# Designing a minibinder for a cyclophilin-like fold protein

The target is a cyclophilin-like fold protein from Sedimentibacter sp.

Target sequence: MQTVNIQAGDKNFTVVMYDNGSAHTIAQEMPFTLNMDDFASQEKVTKLSFDLPSTSTVVPAAINAGYIYLWSGNNLVLFYTTFSNSYSYVPIGYITDVFGLTDALGSDSVEVTFSIK

Starting binder: SEEEEINEYYLVLREVIFELLESGFKKAKKLSKMLVEAKGNKKKLKKLFKKVKKAVIEFEEEGEEESPELKKAKERFYKKLKEVEKNQ

Co-folded model of the target and the binder:
Amino acid sequence: MQTVNIQAGDKNFTVVMYDNGSAHTIAQEMPFTLNMDDFASQEKVTKLSFDLPSTSTVVPAAINAGYIYLWSGNNLVLFYTTFSNSYSYVPIGYITDVFGLTDALGSDSVEVTFSIK
Amino acid sequence: SEEEEINEYYLVLREVIFELLESGFKKAKKLSKMLVEAKGNKKKLKKLFKKVKKAVIEFEEEGEEESPELKKAKERFYKKLKEVEKNQ
Repeated sequence: MQTVNIQAGDKNFTVVMYDNGSAHTIAQEMPFTLNMDDFASQEKVTKLSFDLPSTSTVVPAAINAGYIYLWSGNNLVLFYTTFSNSYSYVPIGYITDVFGLTDALGSDSVEVTFSIK
Repeated sequence: SEEEEINEYYLVLREVIFELLESGFKKAKKLSKMLVEAKGNKKKLKKLFKKVKKAVIEFEEEGEEESPELKKAKERFYKKLKEVEKNQ
């Protein structure tokens, strides 16, 4: 498993990347900065500009704060809330320590920089 | 359970509102705000189903091609809407 960094504002978070085609492709495109939009006061989301391979989905029983998925095609989704789930996603990775995540992401759009550790 | 039912209402609405937003529907942003206000509230979620039904019809009348994702979201939405209307 590969670890990467994400930076939002002055805060840095360690992400463990899953071992699948989409997660690998996303890591190979790093470093990059995304302007992520807030959706539903629950998640930050943006559509990736690069192609991703077909990758198996999962249906996690819970979405946990700090988890990163692909949803609705190439939309990269960073959840900062925890909720019960019944929908399918491509698993990308998760933040190991979510302390301070919500504050770093804020309530509006946020720039998030992804880089290899 | 009732908590599971409320959560399923939320998730179905979340999906179709997101896909309307991604499709460029002008009123989708307002719907996403209503979704935030309705979270955890069964009565408000049921009311939002009615508003989203109107929104889906309005978007269809615009005549644009619909993405596979929107089509799938609409299928799940209408399936759950039948349950919402049945429990009135």

All structures and binding outcomes here come from computational prediction, not from measurement.

## The face of helix 1 and its neighbors

What happens when the starting binder, our first reference, receives R14F in helix 1 and S32T in helix 2? The result is a large predicted loss, with no reliable bound pose. In the reference, R14 forms a salt bridge with target E43, hydrogen-bonds to target Y89 and lies against target F39 and W71, while S32 touches target F39. Phenylalanine cannot make those polar bonds and threonine adds bulk, so either change could be responsible.

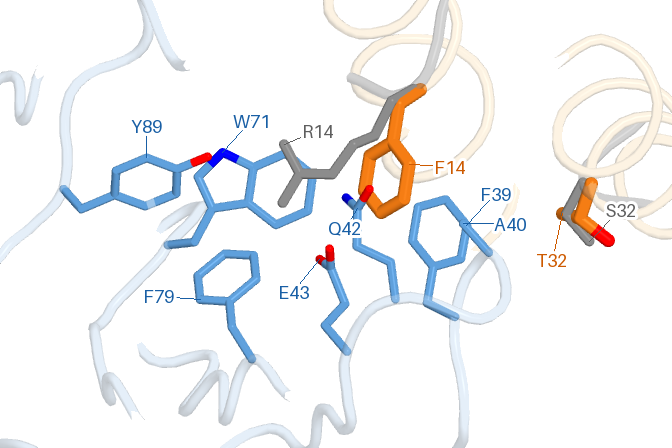
R14F and S32T laid onto the reference pose near target F39, E43 and W71, with old side chains gray, new ones orange and target residues blue. These views use one predicted model apiece and draw its polar contacts as dashes; only those that persist from model to model count as bonds in the text.

How do N7E and L21F, both in helix 1, fare? Together they bring a predicted loss. F21 extends leucine's contact with target F39 to target D37 and V45, but E7 gives up asparagine's hydrogen bond to the target S84 backbone and finds no lasting partner.

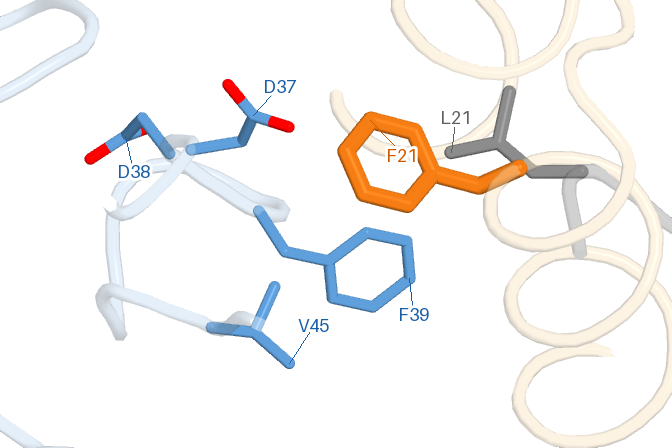
L21F near target D37, F39 and V45.

Does binding change with F18W in helix 1 and V36Q in helix 2? A loss is predicted. W18 keeps phenylalanine's contacts with target F39, V45, W71 and N75 but leaves target S72. Q36 retains target A40 and releases target S41. The larger side chains may fit less well, though neither is tested alone.

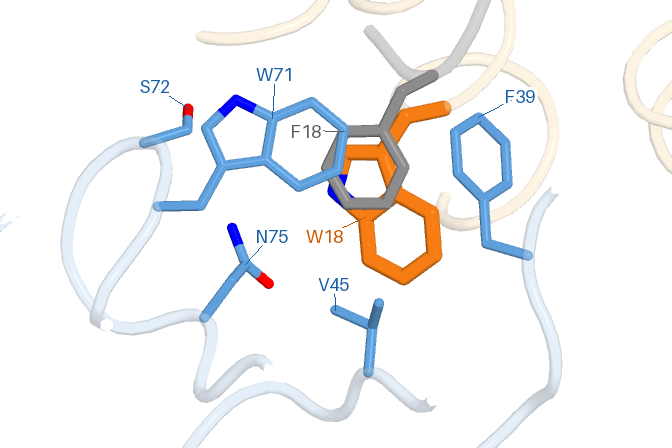
F18W among target F39, V45, W71, S72 and N75.

What about L11I alone, in helix 1? The prediction is essentially unchanged, and the reference stays. Leucine touches target F83, N85 and Y87, whereas isoleucine keeps only Y87. The pose shifts, and new contacts, including binder Y10 against target Y87, may compensate.

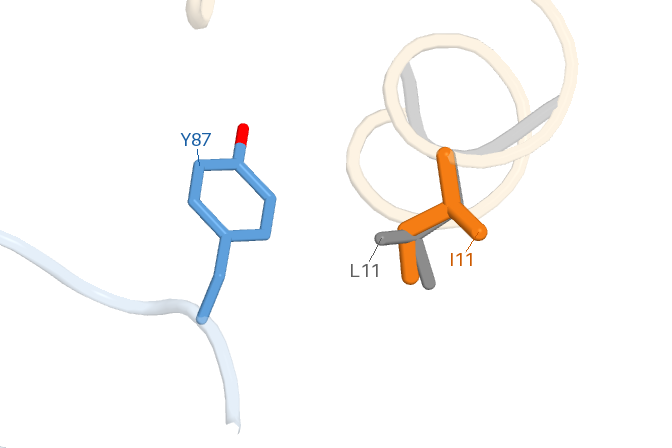
L11I beside target Y87, with the old binder laid onto the new pose.

Suppose N7E is paired with R14Y? This variant shows a predicted loss and a shifted pose. E7 hydrogen-bonds to target S86 in place of target S84. Y14 rests on target F39, W71 and Y87, but offers target E43 only a hydrogen bond, plausibly a poor substitute for arginine's charge.

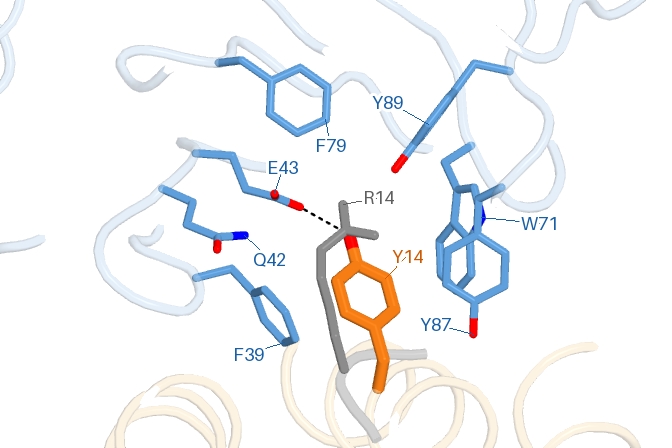
R14Y near target F39, E43, W71 and Y87.

What follows from shrinking helix 1 side chains with F18L and L21V? The pair gives a predicted loss. L18 no longer reaches target S72 or N75, while V21 keeps target F39 and adds target D37. The shifted pose also brings binder E22 near target D37, where like charges probably repel.

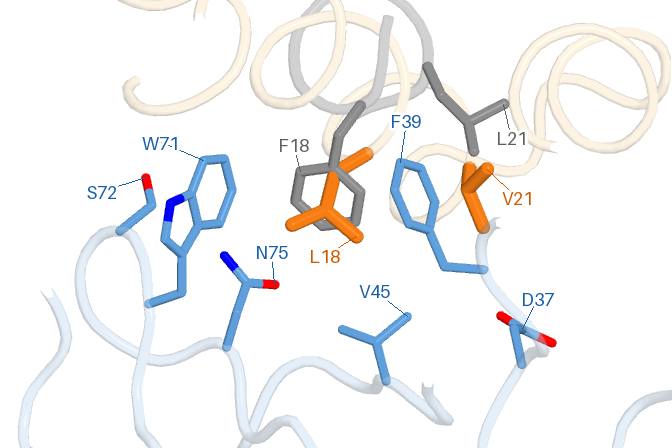
F18L and L21V near target D37, F39, V45 and W71.

## Helix 1 from position 11 to position 22

How does L11T do alongside K39Y, in a binder loop? It is a predicted loss. Of leucine's partners, T11 holds only target Y87, and Y39 trades lysine's hydrogen bond to target Q42 for bonds to target S86. The pose moves, again placing binder E22 near the similarly charged target D37.

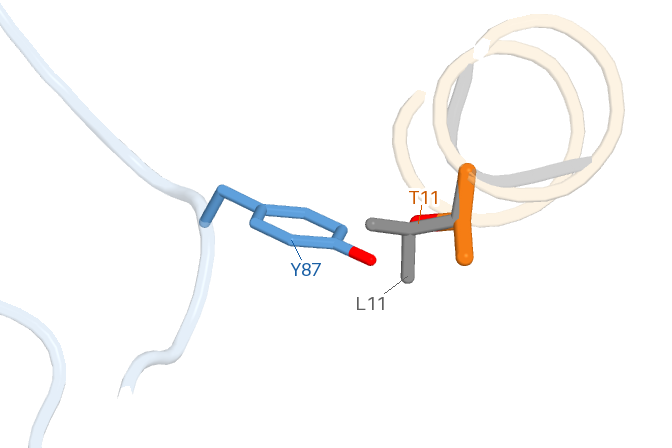
L11T beside target Y87, with the old binder laid onto the new pose.

What does E22L, in helix 1, do? It yields a large predicted gain and becomes the reference. Glutamate's salt bridge to target K47 gives way to leucine lying against that lysine. As the pose shifts, binder E19 takes over the bridge and binder F18 reaches target V77, although binder N7 leaves target S84. The likely benefit is extra nonpolar contact with K47 still paired, and perhaps one less acid near target D37.

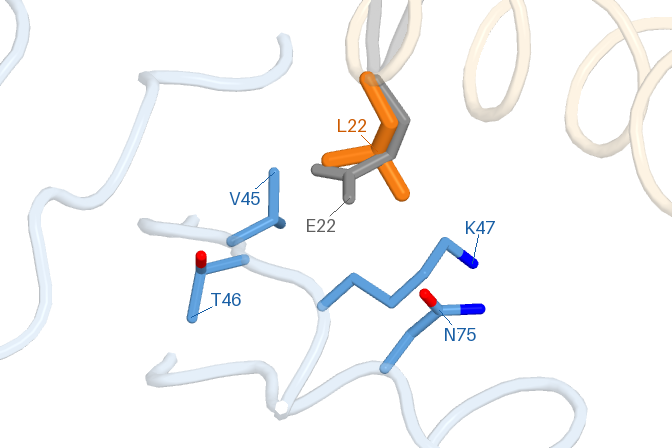
E22L near target V45, T46, K47 and N75, with the old binder laid onto the new pose.

With L22 carried forward, what comes of L21N and, in helix 2, K33I? The predicted loss is large. I33 touches target A40 just as lysine does. N21, however, exchanges leucine's packing against target D37 and F39 for a hydrogen bond to the target D38 backbone, and binder L35 also leaves target F39. Uncovering that aromatic ring is a plausible cause.

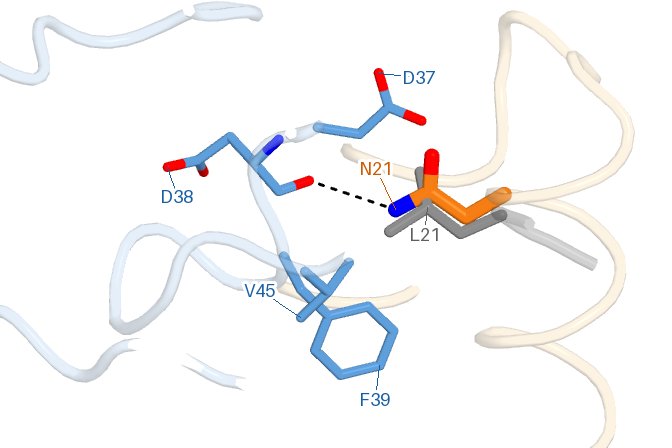
L21N near target D37, D38 and F39.

And R14V by itself? A large predicted loss follows. Valine still touches target W71 but cannot form the salt bridge with target E43. Because this change stands alone, it is the clearest evidence that arginine's reach and charge matter.

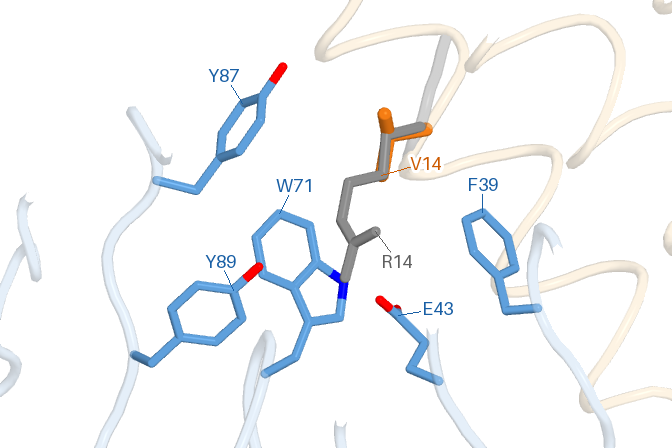
R14V near target E43 and W71.

How does L11H compare with the reference? It comes out as a predicted loss. Histidine touches target W71 and Y87, as leucine now does, so the contacts do not explain the difference.

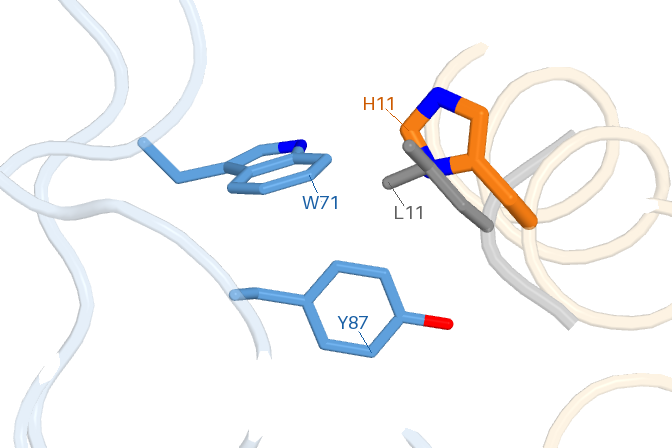
L11H beside target W71 and Y87.

What if position 22 changes again, through L22M? Here a loss is predicted. Methionine lies against target D37 instead of target K47, while binder F18 loses target V77 and binder L21 loses target F39. The flexible chain seems to support the neighboring packing less well than leucine.

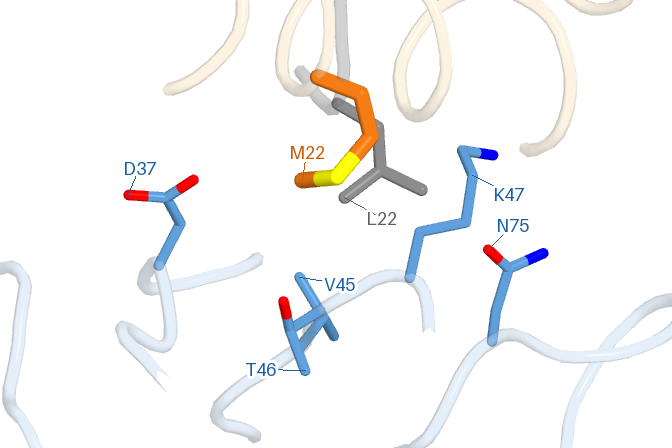
L22M near target D37, V45 and K47.

## Helix 2 and the surrounding contacts

What is the effect of two aromatic changes, N7W and S32Y? They cause a large predicted loss, leaving no dependable pose. In the reference, N7 only grazes target S86 and Y87, but S32 nestles against target F39 and A40 and hydrogen-bonds to the latter's backbone. Tyrosine may not fit there, though tryptophan could contribute.

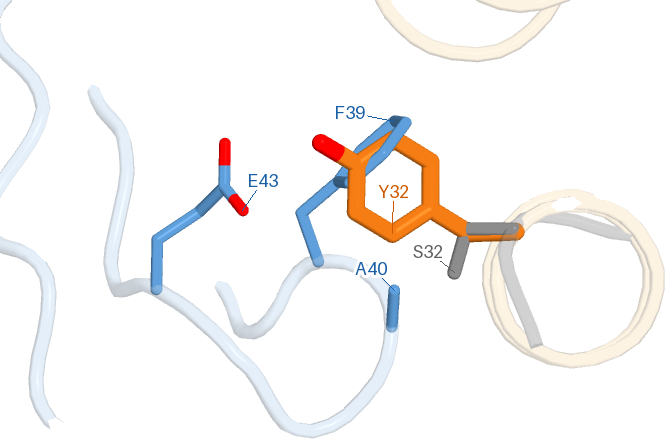
S32Y laid onto the reference pose near target F39, A40 and E43.

Where do E19F in helix 1 and V36R in helix 2 lead? To a large predicted gain, making this variant the reference. F19 gives up glutamate's bridge to target K47 and settles against target W71 and N75; binder E69 now pairs with that lysine, while binder L22 moves onto target V45. R36 keeps valine's contact with target A40, adds target Q42, and hydrogen-bonds to the backbone of target A40 and S41. Aromatic packing and arginine's bonds to loop carbonyls could both help, and their shares cannot be separated.

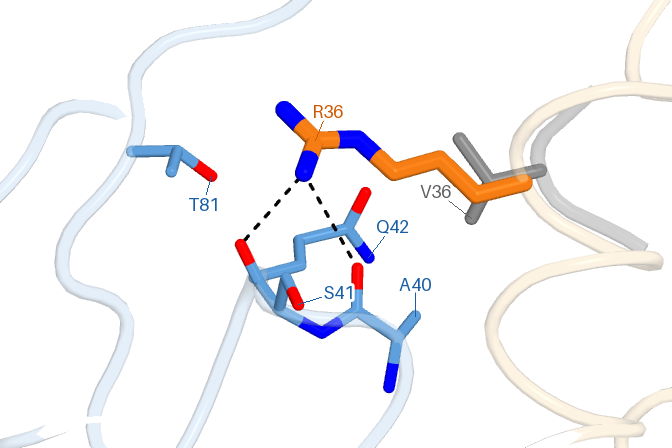
V36R near target A40, S41 and Q42.

Keeping L22, F19 and R36, what do N7I and R14L produce? The outcome is a large predicted loss. Position 7 loses its backbone hydrogen bond with target Y87 and has no stable contact. L14 touches target F39 and W71 but forfeits the bridge to target E43, echoing the valine variant.

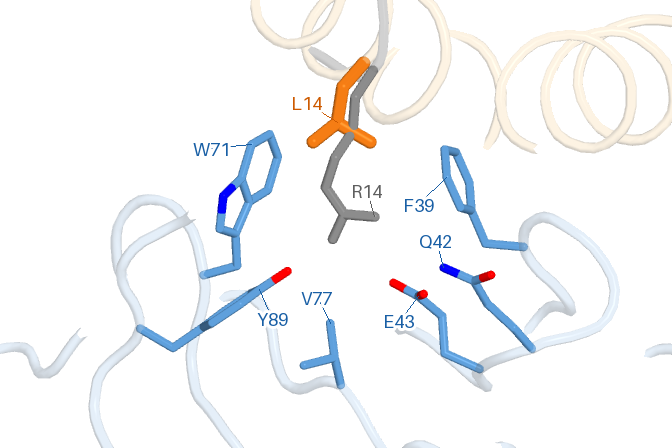
R14L near target F39, E43 and W71.

How does S32Q behave alone? It brings a large predicted loss, and no convincing pose emerges. Glutamine can hydrogen-bond, but probably needs more room than serine has beside target F39 and A40. The threonine and tyrosine variants are consistent with this.

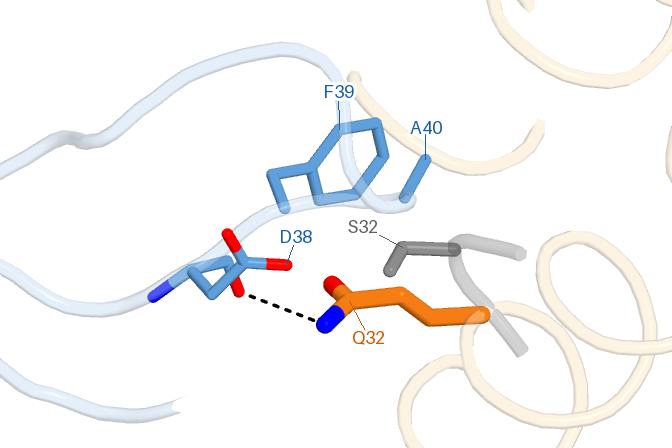
S32Q near target D38, F39 and A40.

What about E69Y, in helix 4? The prediction shows a large loss. Tyrosine lies against target K47 but cannot replace the salt bridge. With binder positions 19 and 22 now nonpolar, E69 appears to be the acid this lysine needs.

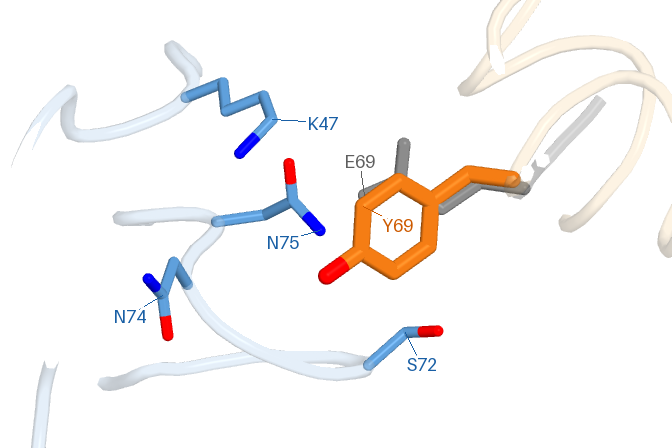
E69Y near target K47, S72 and N75.

How do L22I and R36Q fare together? They give a large predicted loss. I22 keeps target V45 and adds target T46 and K47, but Q36 merely brushes target A40 and Q42, without arginine's backbone hydrogen bonds. Those missing bonds are a likely cause, though isoleucine may share responsibility.

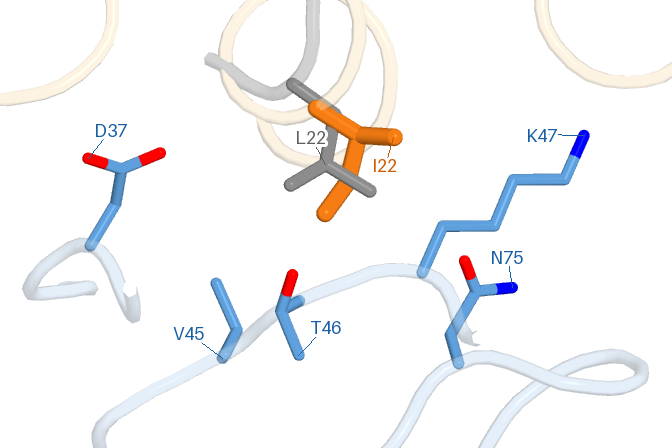
L22I near target V45, T46 and K47.

## What this target wants from a binder

The best design carries E19F, E22L and V36R, with a large predicted gain over the start and a confidently modelled interface.

Final binder: SEEEEINEYYLVLREVIFFLLLSGFKKAKKLSKMLREAKGNKKKLKKLFKKVKKAVIEFEEEGEEESPELKKAKERFYKKLKEVEKNQ

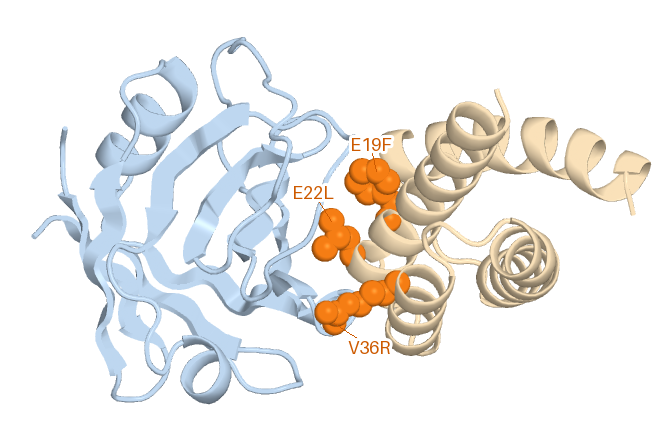
The final complex, with the target pale blue, the binder pale orange and side chains that differ from the start as orange spheres.

The predictions favor a nonpolar helix 1 face, with binder I17, F18, F19, L21 and L22 covering target F39, V45, W71 and V77. At binder position 11, near target Y87, they favor leucine, with isoleucine doing about as well in the starting design.

Around that patch, they favor specific polar partners: binder R14 for target E43, binder E69 for target K47, and binder R36 for the backbone of target A40 and S41. Binder position 32 does best as a small serine.

They disfavor enlarging position 32, replacing R14, or removing the acid that pairs with target K47 when no other takes over. Polar residues at 11 and 21, and an acid at 22, also look unfavorable, although the evidence at 21 comes from a paired change.